The target is an XRE family transcriptional regulator from Lachnospiraceae.

Target sequence: MVGKMPEFKDMLKYFRIKEGLSQSELAEKLGMSASRISMYEVGKREPDFESEEKIADFFNTDLNTLRGRDVETNSNKISDPDIRRIQRAREKMSEQEKSKMMKILEASFDDYFGDDFIDEDND

Starting nanobody, numbered sequentially along the chain: EVQLVESGGGLVQAGGSLRLSCAASGFTISEGISTWYRQAPGKEREWVAAILEDGDTRYADSVKGRFTISRDNSKNTVYLQMNSLKPEDTAVYYCNVFGLVGGRYFSDYWGQGTQVTVSS

Backbone model:
Amino acid sequence: MVGKMPEFKDMLKYFRIKEGLSQSELAEKLGMSASRISMYEVGKREPDFESEEKIADFFNTDLNTLRGRDVETNSNKISDPDIRRIQRAREKMSEQEKSKMMKILEASFDDYFGDDFIDEDND
Amino acid sequence: EVQLVESGGGLVQAGGSLRLSCAASGFTISEGISTWYRQAPGKEREWVAAILEDGDTRYADSVKGRFTISRDNSKNTVYLQMNSLKPEDTAVYYCNVFGLVGGRYFSDYWGQGTQVTVSS
């Protein structure tokens, strides 16, 4: 039941369903056999580079997204304007400034920052 | 624990209606794409309808105008309203939710299926 990191086969199915297409309909639009699309989606066949580019172009996406490498759902859909402001500010910061920002946040809101950090009271 | 439970199947005369339900527990159903599939005996599983994370819907040509997929987030449930049923709609209907459920990992959850039988 535990999910896994997405792969090409998962992203192909995801994009296909988002367009409302059966495997046969997608195959027709790509000029490929339905069997080939089916094998891609079960992971029995990998596309070559040219086929991958064709698929990415059809879905108006890039190869990294199609390969599942840069897929971010909730973080890519950051709708909170305060979070977007913070993100833009961080893009302008040095690594030293970013580290300082995190130390301030952890010190001020420690109940909310438990991921990957060591409890400062032990240090 | 993750579960998808379908209900609402049964026997109906041609021209009739049924409403299928797919109730989710253990995850938030709107975080993935909810899809209905169907499979008649001796046939391949056929995609029927989908409702996307944002609420947009998609339909196979064979059911457009007759079937409506919907989602009630407060009940964590997806529905398939099936109108103007035909004998060729007879199948086991399966609920599927897949995508980046939980915001980090790709998941593909399936229900056990519910039988729909449309008599002439």
């Amino acid at each position: 039941m535990v999910g896994k990191m997405p792969e090409f086969k998962d992203m192909l199915k995801y994009f296909r369903i988002k367009e409302g297409l059966s495997q046969s309909e997608l195959a027709e639009k790509l000029g490929m056999s339905a069997s080939r699309i089916s094998m891609y989606e079960v992971g029995k066949r990998e596309p070559d580079f040219e086929s991958e580019e064709k698929i990415a172009d059809f879905f108006n996406t890039d190869l990294n997204t199609l390969r599942g490498r840069d897929v971010e759902t909730n973080s890519n859909k950051i709708s909170d304007p305060d979070i977007r402001r913070i993100q833009r500010a961080r893009e302008k910061m040095s690594e030293q400034e970013k580290s300082k920002m995190m130390k301030i946040l952890e010190a001020s809101f420690d109940d909310y920052f438990g991921d990957d950090f060591i409890d400062e009271d032990n240090d | 624990e993750v579960q998808l439970v379908e209900s609402g199947g049964g026997l109906v005369q041609a021209g009739g209606s049924l409403r299928l339900s797919c109730a989710a527990s253990g995850f938030t159903i709107s975080e993935g794409i909810s899809t209905w599939y169907r499979q008649a005996p001796g046939k391949e599983r056929e995609w029927v309808a989908a409702i996307l994370e944002d609420g947009d819907t998609r339909y196979a040509d064979s059911v457009k105008g007759r079937f409506t997929i919907s989602r009630d987030n407060s009940k964590n449930t997806v529905y398939l309203q099936m109108n103007s049923l035909k004998p060729e709609d007879t199948a086991v209907y399966y609920c599927n939710v897949f995508g980046l459920v939980g915001g980090r990992y790709f998941s593909d959850y399936w229900g056990q299926g519910t039988q729909v039988t449309v008599s002439s």

Every structure and outcome here comes from comparing computed predictions, and none is measured.

We begin with Gly99Tyr + Tyr105His + Ser107Lys, all in the binder's CDR3, and this candidate scores level with the start. Tyr105 lies against the target's Gly3, Lys4 and Met5, whereas the smaller histidine reaches only Gly3. Positions 99 and 107 hardly engage the target before or after. We keep the starting design as the current lead.

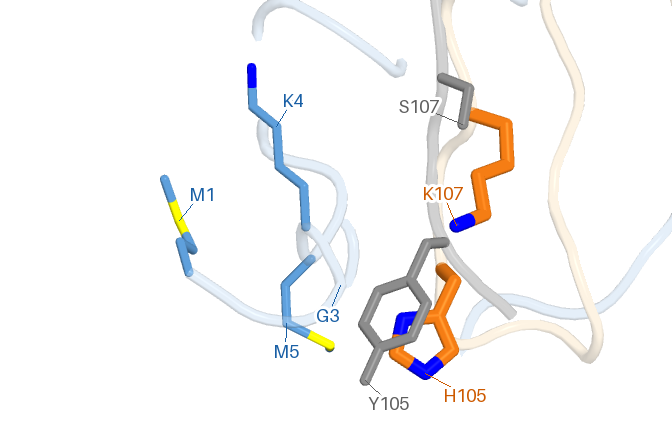
Tyr105His and Ser107Lys beside target Met1, Gly3, Lys4 and Met5, with old side chains gray, new ones orange and target residues blue. The close-ups each come from a single predicted structure, whose polar contacts are dashed; the description keeps to bonds found in a majority of the models.

Next, Arg58Ala + Asp108Trp scores below the current lead. In CDR2, Arg58 hydrogen-bonds to the backbone of target Lys18 and rests on target Gly20, while Asp108 in CDR3 forms a salt bridge with target Lys13. Neither replacement can reproduce those polar interactions, but the candidate cannot be placed reliably on the target, so that explanation is an inference.

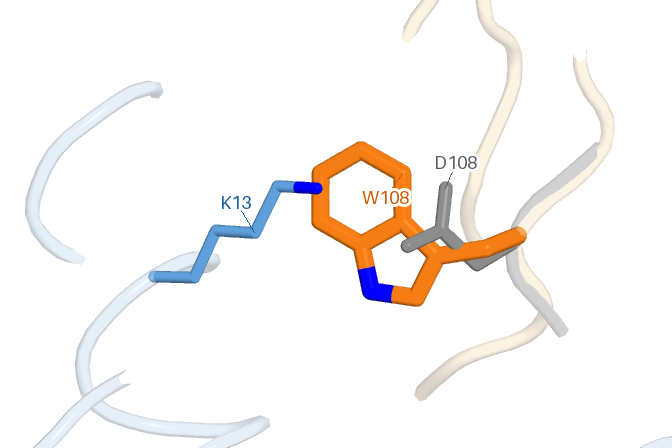
Asp108Trp near target Lys13, with the variant laid onto the earlier design's pose.

The calculation disfavors Arg58Gln + Phe98Tyr + Arg104Leu. Besides shortening residue 58, this adds a hydroxyl to a CDR3 ring that sits against the target's Lys13, Tyr14 and Ile17, and replaces a CDR3 arginine at the fringe of the interface. The new pose is uncertain, and we cannot divide the blame.

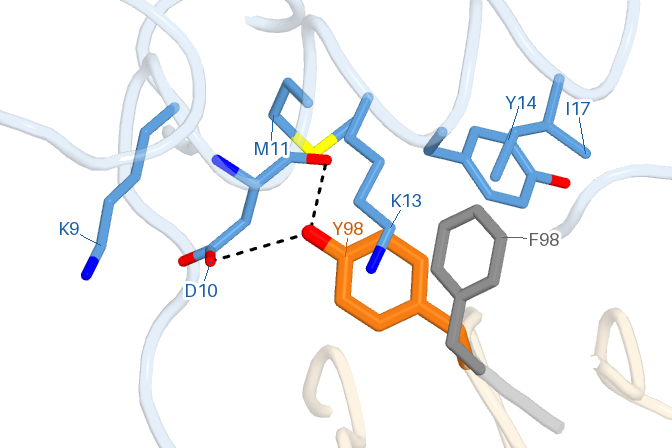
Phe98Tyr among target residues including Lys13, Tyr14 and Ile17.

With Arg58Gln + Phe98Ile + Gly103Ala, the modelled interface deteriorates. Again there is no dependable pose. Gly103 in CDR3 only grazes target Thr73, so suspicion falls more naturally on binder positions 58 and 98, though neither is changed alone.

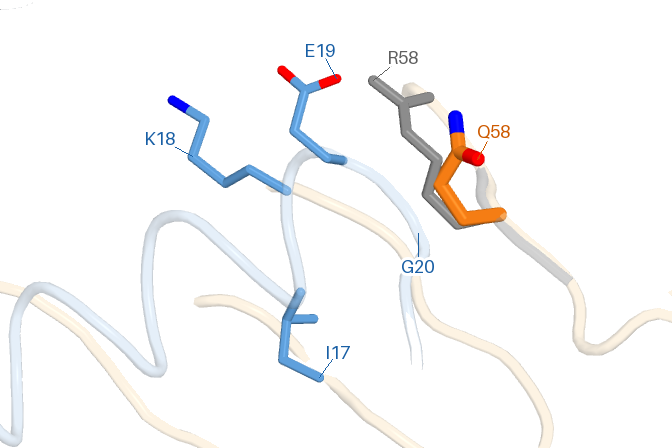
Arg58Gln by target Ile17 through Gly20, with the variant superimposed on the earlier design's pose.

Now take Asn96Tyr, at the base of CDR3, which scores far above the current lead. The asparagine scarcely reaches target Lys13, but the tyrosine both lies against it and hydrogen-bonds to it. That plausibly suits a lysine, whose hydrocarbon stem can rest on a ring while its amino group finds a polar partner.

Elsewhere, the binder's framework gains hydrogen bonds from Tyr37 to target Arg16 and from the backbone of Asp61 to target Glu25. The binder gives up the Asp108 salt bridge and some packing by Ile33 and Phe98, evidently an affordable trade. Tyr96 is carried forward.

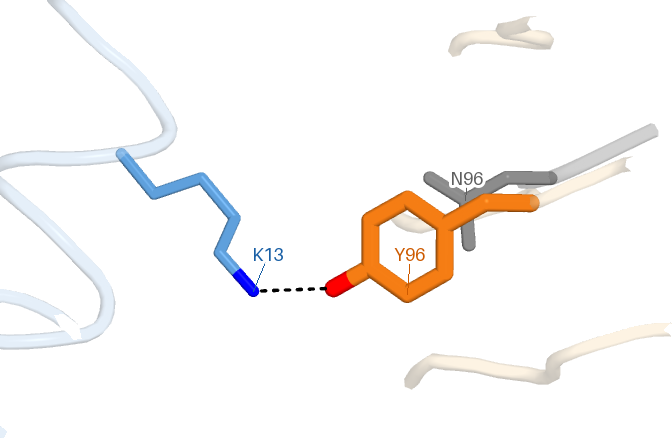
Asn96Tyr beside target Lys13.

Ile33Phe + Arg58Ile + Phe106Tyr is strongly disfavored by the calculation. All three original residues have jobs. Ile33 in CDR1 touches target Tyr14 and Lys18, and Arg58 supplies its hydrogen bond. Phe106 in CDR3 pairs backbone to backbone with target Lys4 while leaning on target Pro6 and Asp10. Crowding or the lost arginine could be responsible, but without a trustworthy pose we cannot tell.

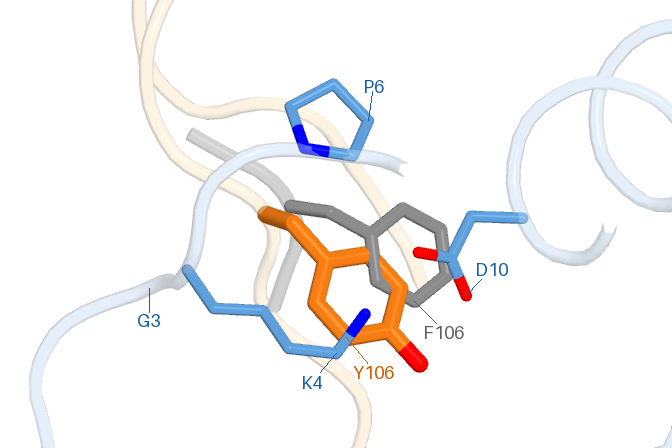
Phe106Tyr near target Gly3, Lys4, Pro6 and Asp10, with the variant laid onto the earlier design's pose.

With Gly32Phe + Phe98Leu, the modelled interface improves. Gly32 in CDR1 has no lasting contact, whereas phenylalanine reaches target Met1, a good nonpolar partner for a ring. Leucine at 98 keeps the contacts with target Tyr14 and Ile17 and recovers the one with Lys13, and the binder's Thr35 now meets Ile17 too. Better hydrophobic fit at either site could explain the gain. Both edits join Tyr96 in the current lead.

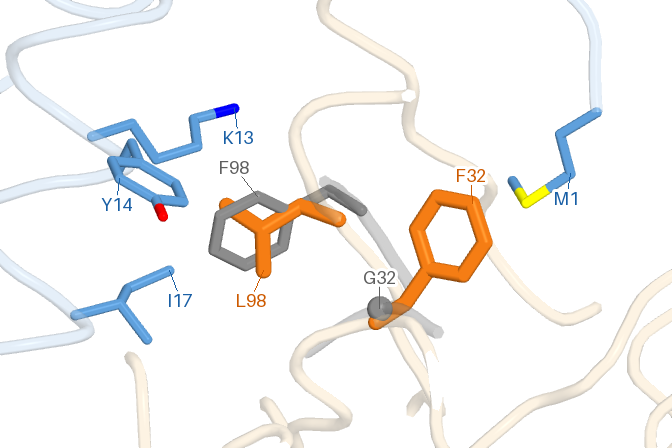
Gly32Phe and Phe98Leu with target Met1, Lys13, Tyr14 and Ile17.

The candidate Leu52Tyr + Gly103Glu + Ser107Tyr scores far below the current lead. In CDR2, Leu52 simply touches target Lys18. Tyrosine adds hydrogen bonds to the target backbone at Ile17 and Gly20 and reaches target Arg88, which also forms salt bridges with the binder's Asp54 and Asp56. Glu103 stays peripheral, and Tyr107 trades a hydrogen bond to the backbone of target Val2 for broader packing.

Meanwhile the binder loses contacts from Thr35, Tyr37 and Trp47 to target Ile17, Arg16 and Leu21, respectively. The new interactions may come at the price of a shifted fit, so added contacts alone are a poor guide.

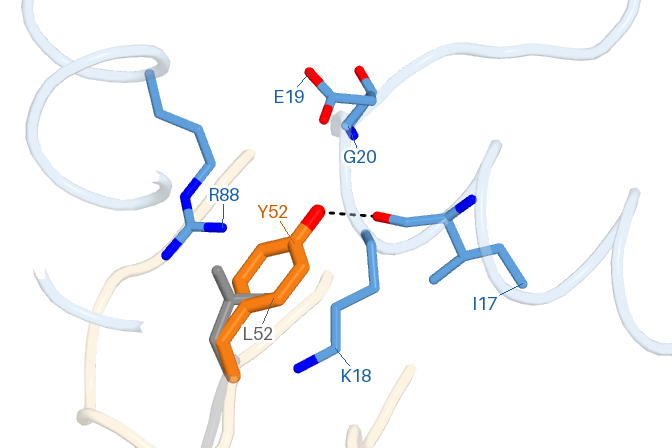
Leu52Tyr with target Ile17, Lys18, Gly20 and Arg88, the old binder laid onto the new pose.

Under Glu53Arg + Tyr96Leu, the modelled interface deteriorates sharply. Position 53 in CDR2 has little contact either way. Leucine at 96, however, cannot make tyrosine's hydrogen bond and only brushes target Lys13, and the binder's Leu98 loses its hold on target Lys13 and Ile17. Removing Tyr96 is the likelier cause, although the charge reversal at 53 may contribute.

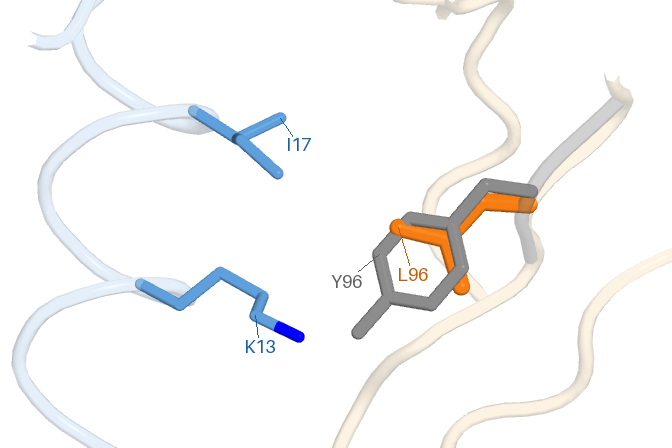
Tyr96Leu beside target Lys13 and Ile17.

Leu98Gly, on its own, scores far below the current lead. With the side chain gone, so is its packing against target Lys13, Tyr14 and Ile17. The binder's Ile33 and Tyr96 pick up contact with Ile17, but its Thr35 and Asp61 lose contacts. This single edit is good evidence that position 98 needs a side chain to cover that patch of helix.

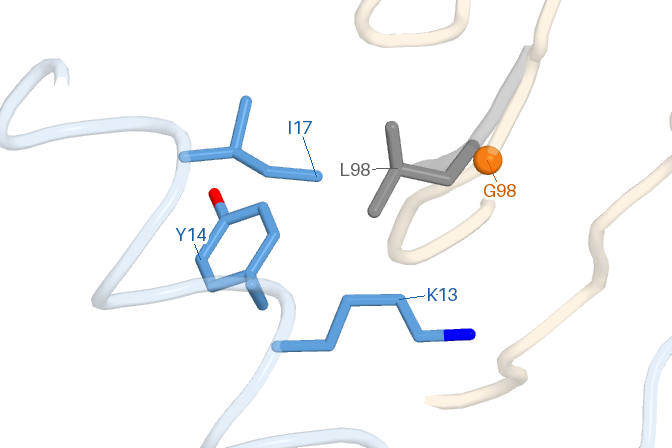
Leu98Gly facing target Lys13, Tyr14 and Ile17.

Phe32Leu + Asp108Thr is heavily disfavored by the calculation. Leucine is hydrophobic, yet it fails to keep the ring's contact with target Met1, and the binder's Phe27 loses Met1 as well. Position 108 goes from marginal contact to none that persists. A new salt bridge from binder Glu53 to target Lys18 does not compensate. The loosened packing around Met1 is a plausible cause.

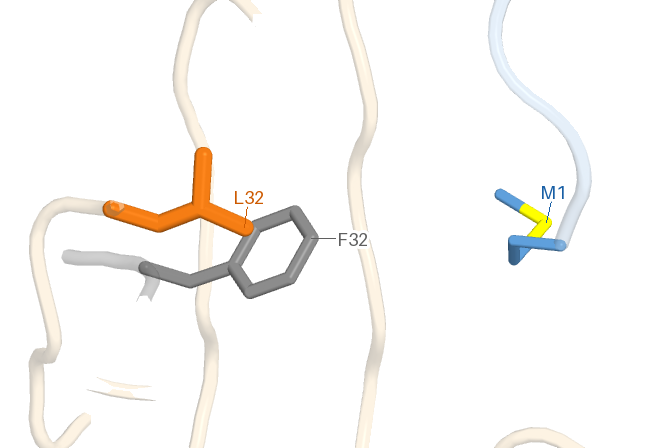
Phe32Leu next to target Met1.

Tyr105Phe leaves the modelled interface essentially unchanged. Either ring lies along the target's Gly3, Lys4 and Met5, which suggests that the hydroxyl contributes little. The current lead keeps its tyrosine.

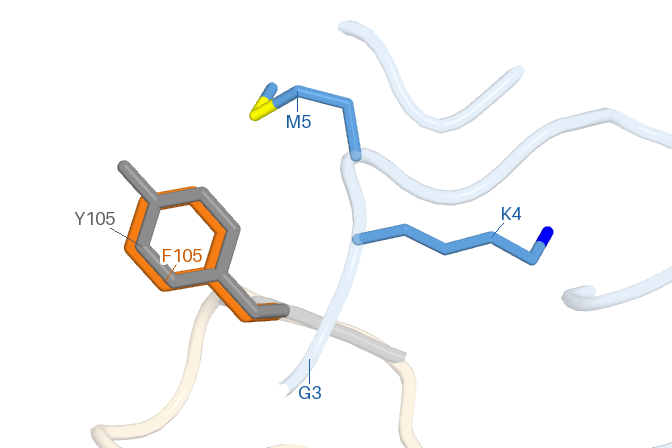
Tyr105Phe along target Gly3, Lys4 and Met5.

Then comes Gly26Phe + Arg58Thr + Tyr109Phe, scoring far below the current lead. Position 26 in CDR1 makes no stable contact in either form, and position 109 in CDR3 touches target Met1 with either ring. Threonine at 58 still meets target Gly20 but loses the hydrogen bond to the backbone of target Lys18, presumably for lack of reach. Every candidate so far that replaces Arg58 is disfavored, though always with other edits alongside.

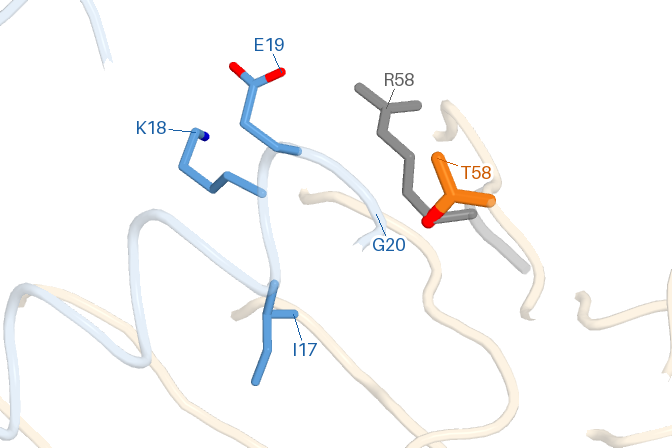
Arg58Thr beside target Ile17, Lys18, Glu19 and Gly20.

The calculation strongly disfavors Leu98Lys + Tyr105Asn. It finds no convincing placement, so we reason from the old contacts. Lysine brings a charge to where leucine covers target Tyr14 and Ile17, close to the target's own positive Lys13. Asparagine removes the ring that lies along target Gly3 to Met5. Either could be costly.

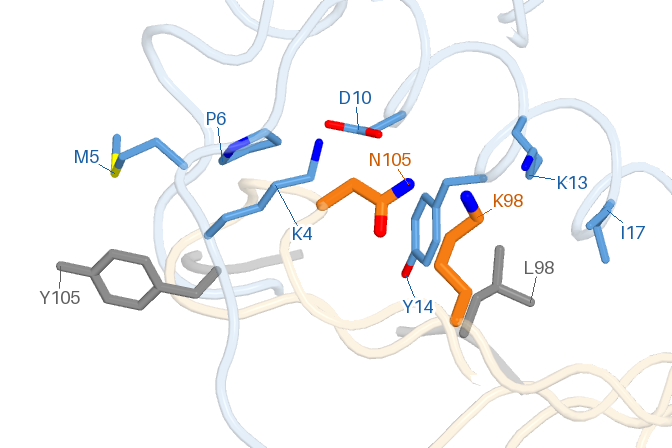
Leu98Lys and Tyr105Asn near target Lys4, Met5, Lys13, Tyr14 and Ile17, with the variant superimposed on the earlier design's pose.

With Phe32Tyr + Asp108Met, the modelled interface deteriorates greatly. Tyrosine adds only a hydroxyl, yet position 32 again lets go of target Met1. Methionine at 108 merely skims target Lys4 and Asp10. It is tempting to blame position 32, but both candidates that replace Phe32 also remove Asp108, so we cannot separate the two.

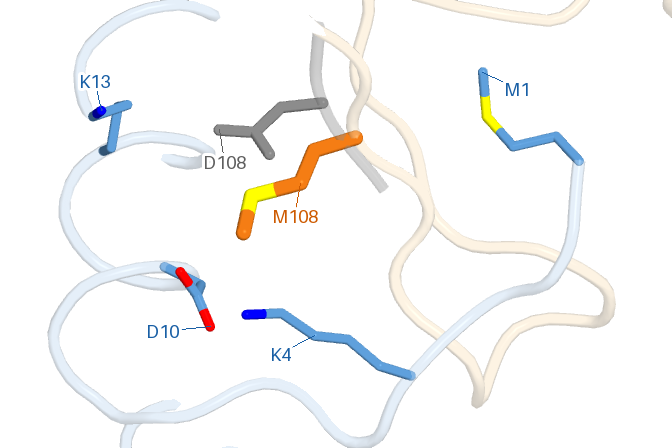
Asp108Met with target Met1, Lys4, Asp10 and Lys13.

Tyr96Asn + Leu98Phe, which restores two starting residues, scores below the current lead. Here asparagine does hydrogen-bond to target Lys13, but lacks tyrosine's packing against it. Phenylalanine touches the same target residues as leucine, while the binder's Thr35 and Asp61 lose contacts with target Ile17 and Glu25. This suggests that Tyr96 offers more than a hydrogen bond, although the change at 98 may share the cost.

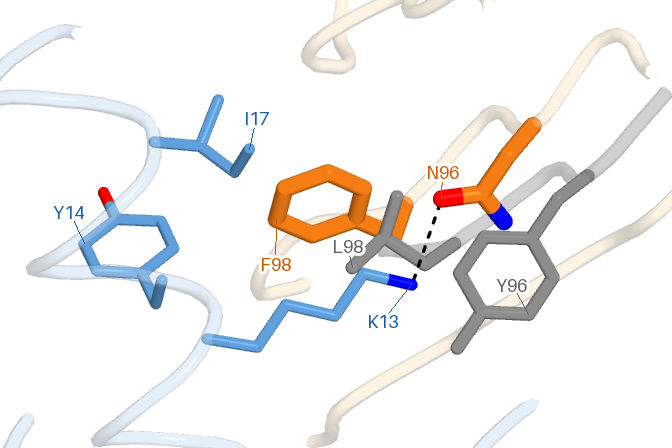
Tyr96Asn and Leu98Phe against target Lys13, Tyr14 and Ile17.

Thr35Asn + Val101Thr + Ser107Val is favored by the calculation. Asparagine at 35 in CDR1 keeps the contact with target Ile17, and position 101 in CDR3 loses only a glancing touch on target Met1. Valine at 107 gives up serine's hydrogen bond to the backbone of target Val2 but stays against Met1, and the binder's Phe106 gains packing on target Lys4. A more nonpolar neighbor may suit Met1, but the contacts do not clearly explain the gain. All three edits are kept.

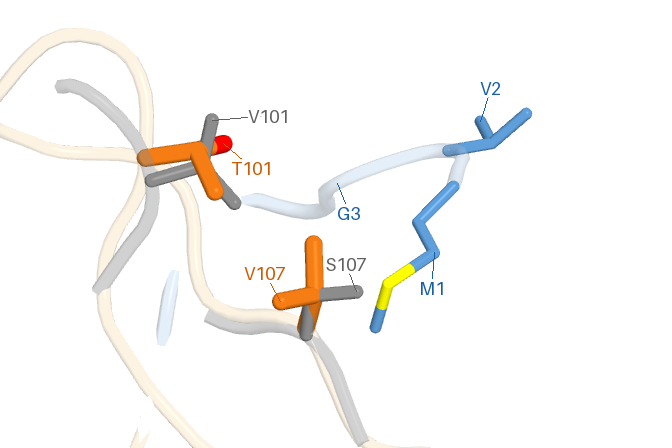
Ser107Val and Val101Thr near target Met1, Val2 and Gly3.

That candidate is the best overall. It carries Gly32Phe + Thr35Asn + Asn96Tyr + Phe98Leu + Val101Thr + Ser107Val, scores far above the start, and has a confidently predicted interface.

Final sequence: EVQLVESGGGLVQAGGSLRLSCAASGFTISEFISNWYRQAPGKEREWVAAILEDGDTRYADSVKGRFTISRDNSKNTVYLQMNSLKPEDTAVYYCYVLGLTGGRYFVDYWGQGTQVTVSS

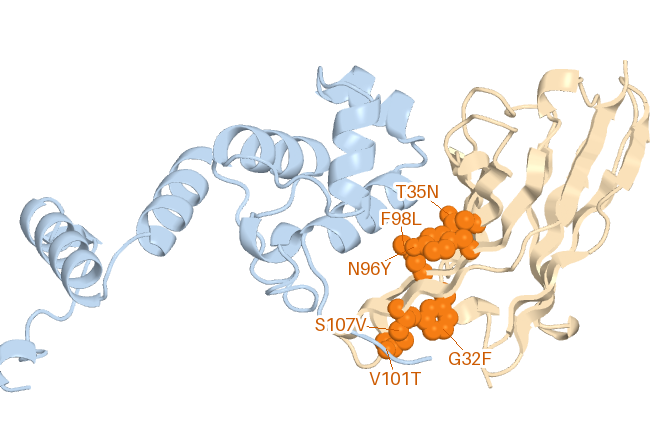
The whole final complex, with the target pale blue, the binder pale orange and the side chains that differ from the start as orange spheres.

So what does this target want from a binder? The predictions favor close coverage of the target helix bearing Lys13, Tyr14 and Ile17. The firmest evidence is for tyrosine at binder position 96, offering both a ring and a hydrogen bond, and for a hydrophobic side chain such as leucine at 98.

At the target's N terminus, they favor nonpolar company for Met1, supplied by binder residues including Phe27, Phe32, Val107 and Tyr109. Just along that segment, binder position 105 does equally well with tyrosine or phenylalanine, and Phe106 pairs with the target backbone. Beyond the helix, they favor keeping the binder's Arg58, long enough to bond to the backbone of target Lys18, with framework residues Tyr37, Trp47 and Asp61 completing the interface. The preferences at 32, 58 and 107 rest on combined edits and are less certain.

The predictions argue against emptying binder position 98, and probably against charging it, removing the ring at 96, shortening Arg58, or replacing Phe32 and Asp108 together. They also caution against bulky additions that win new contacts while displacing the established ones.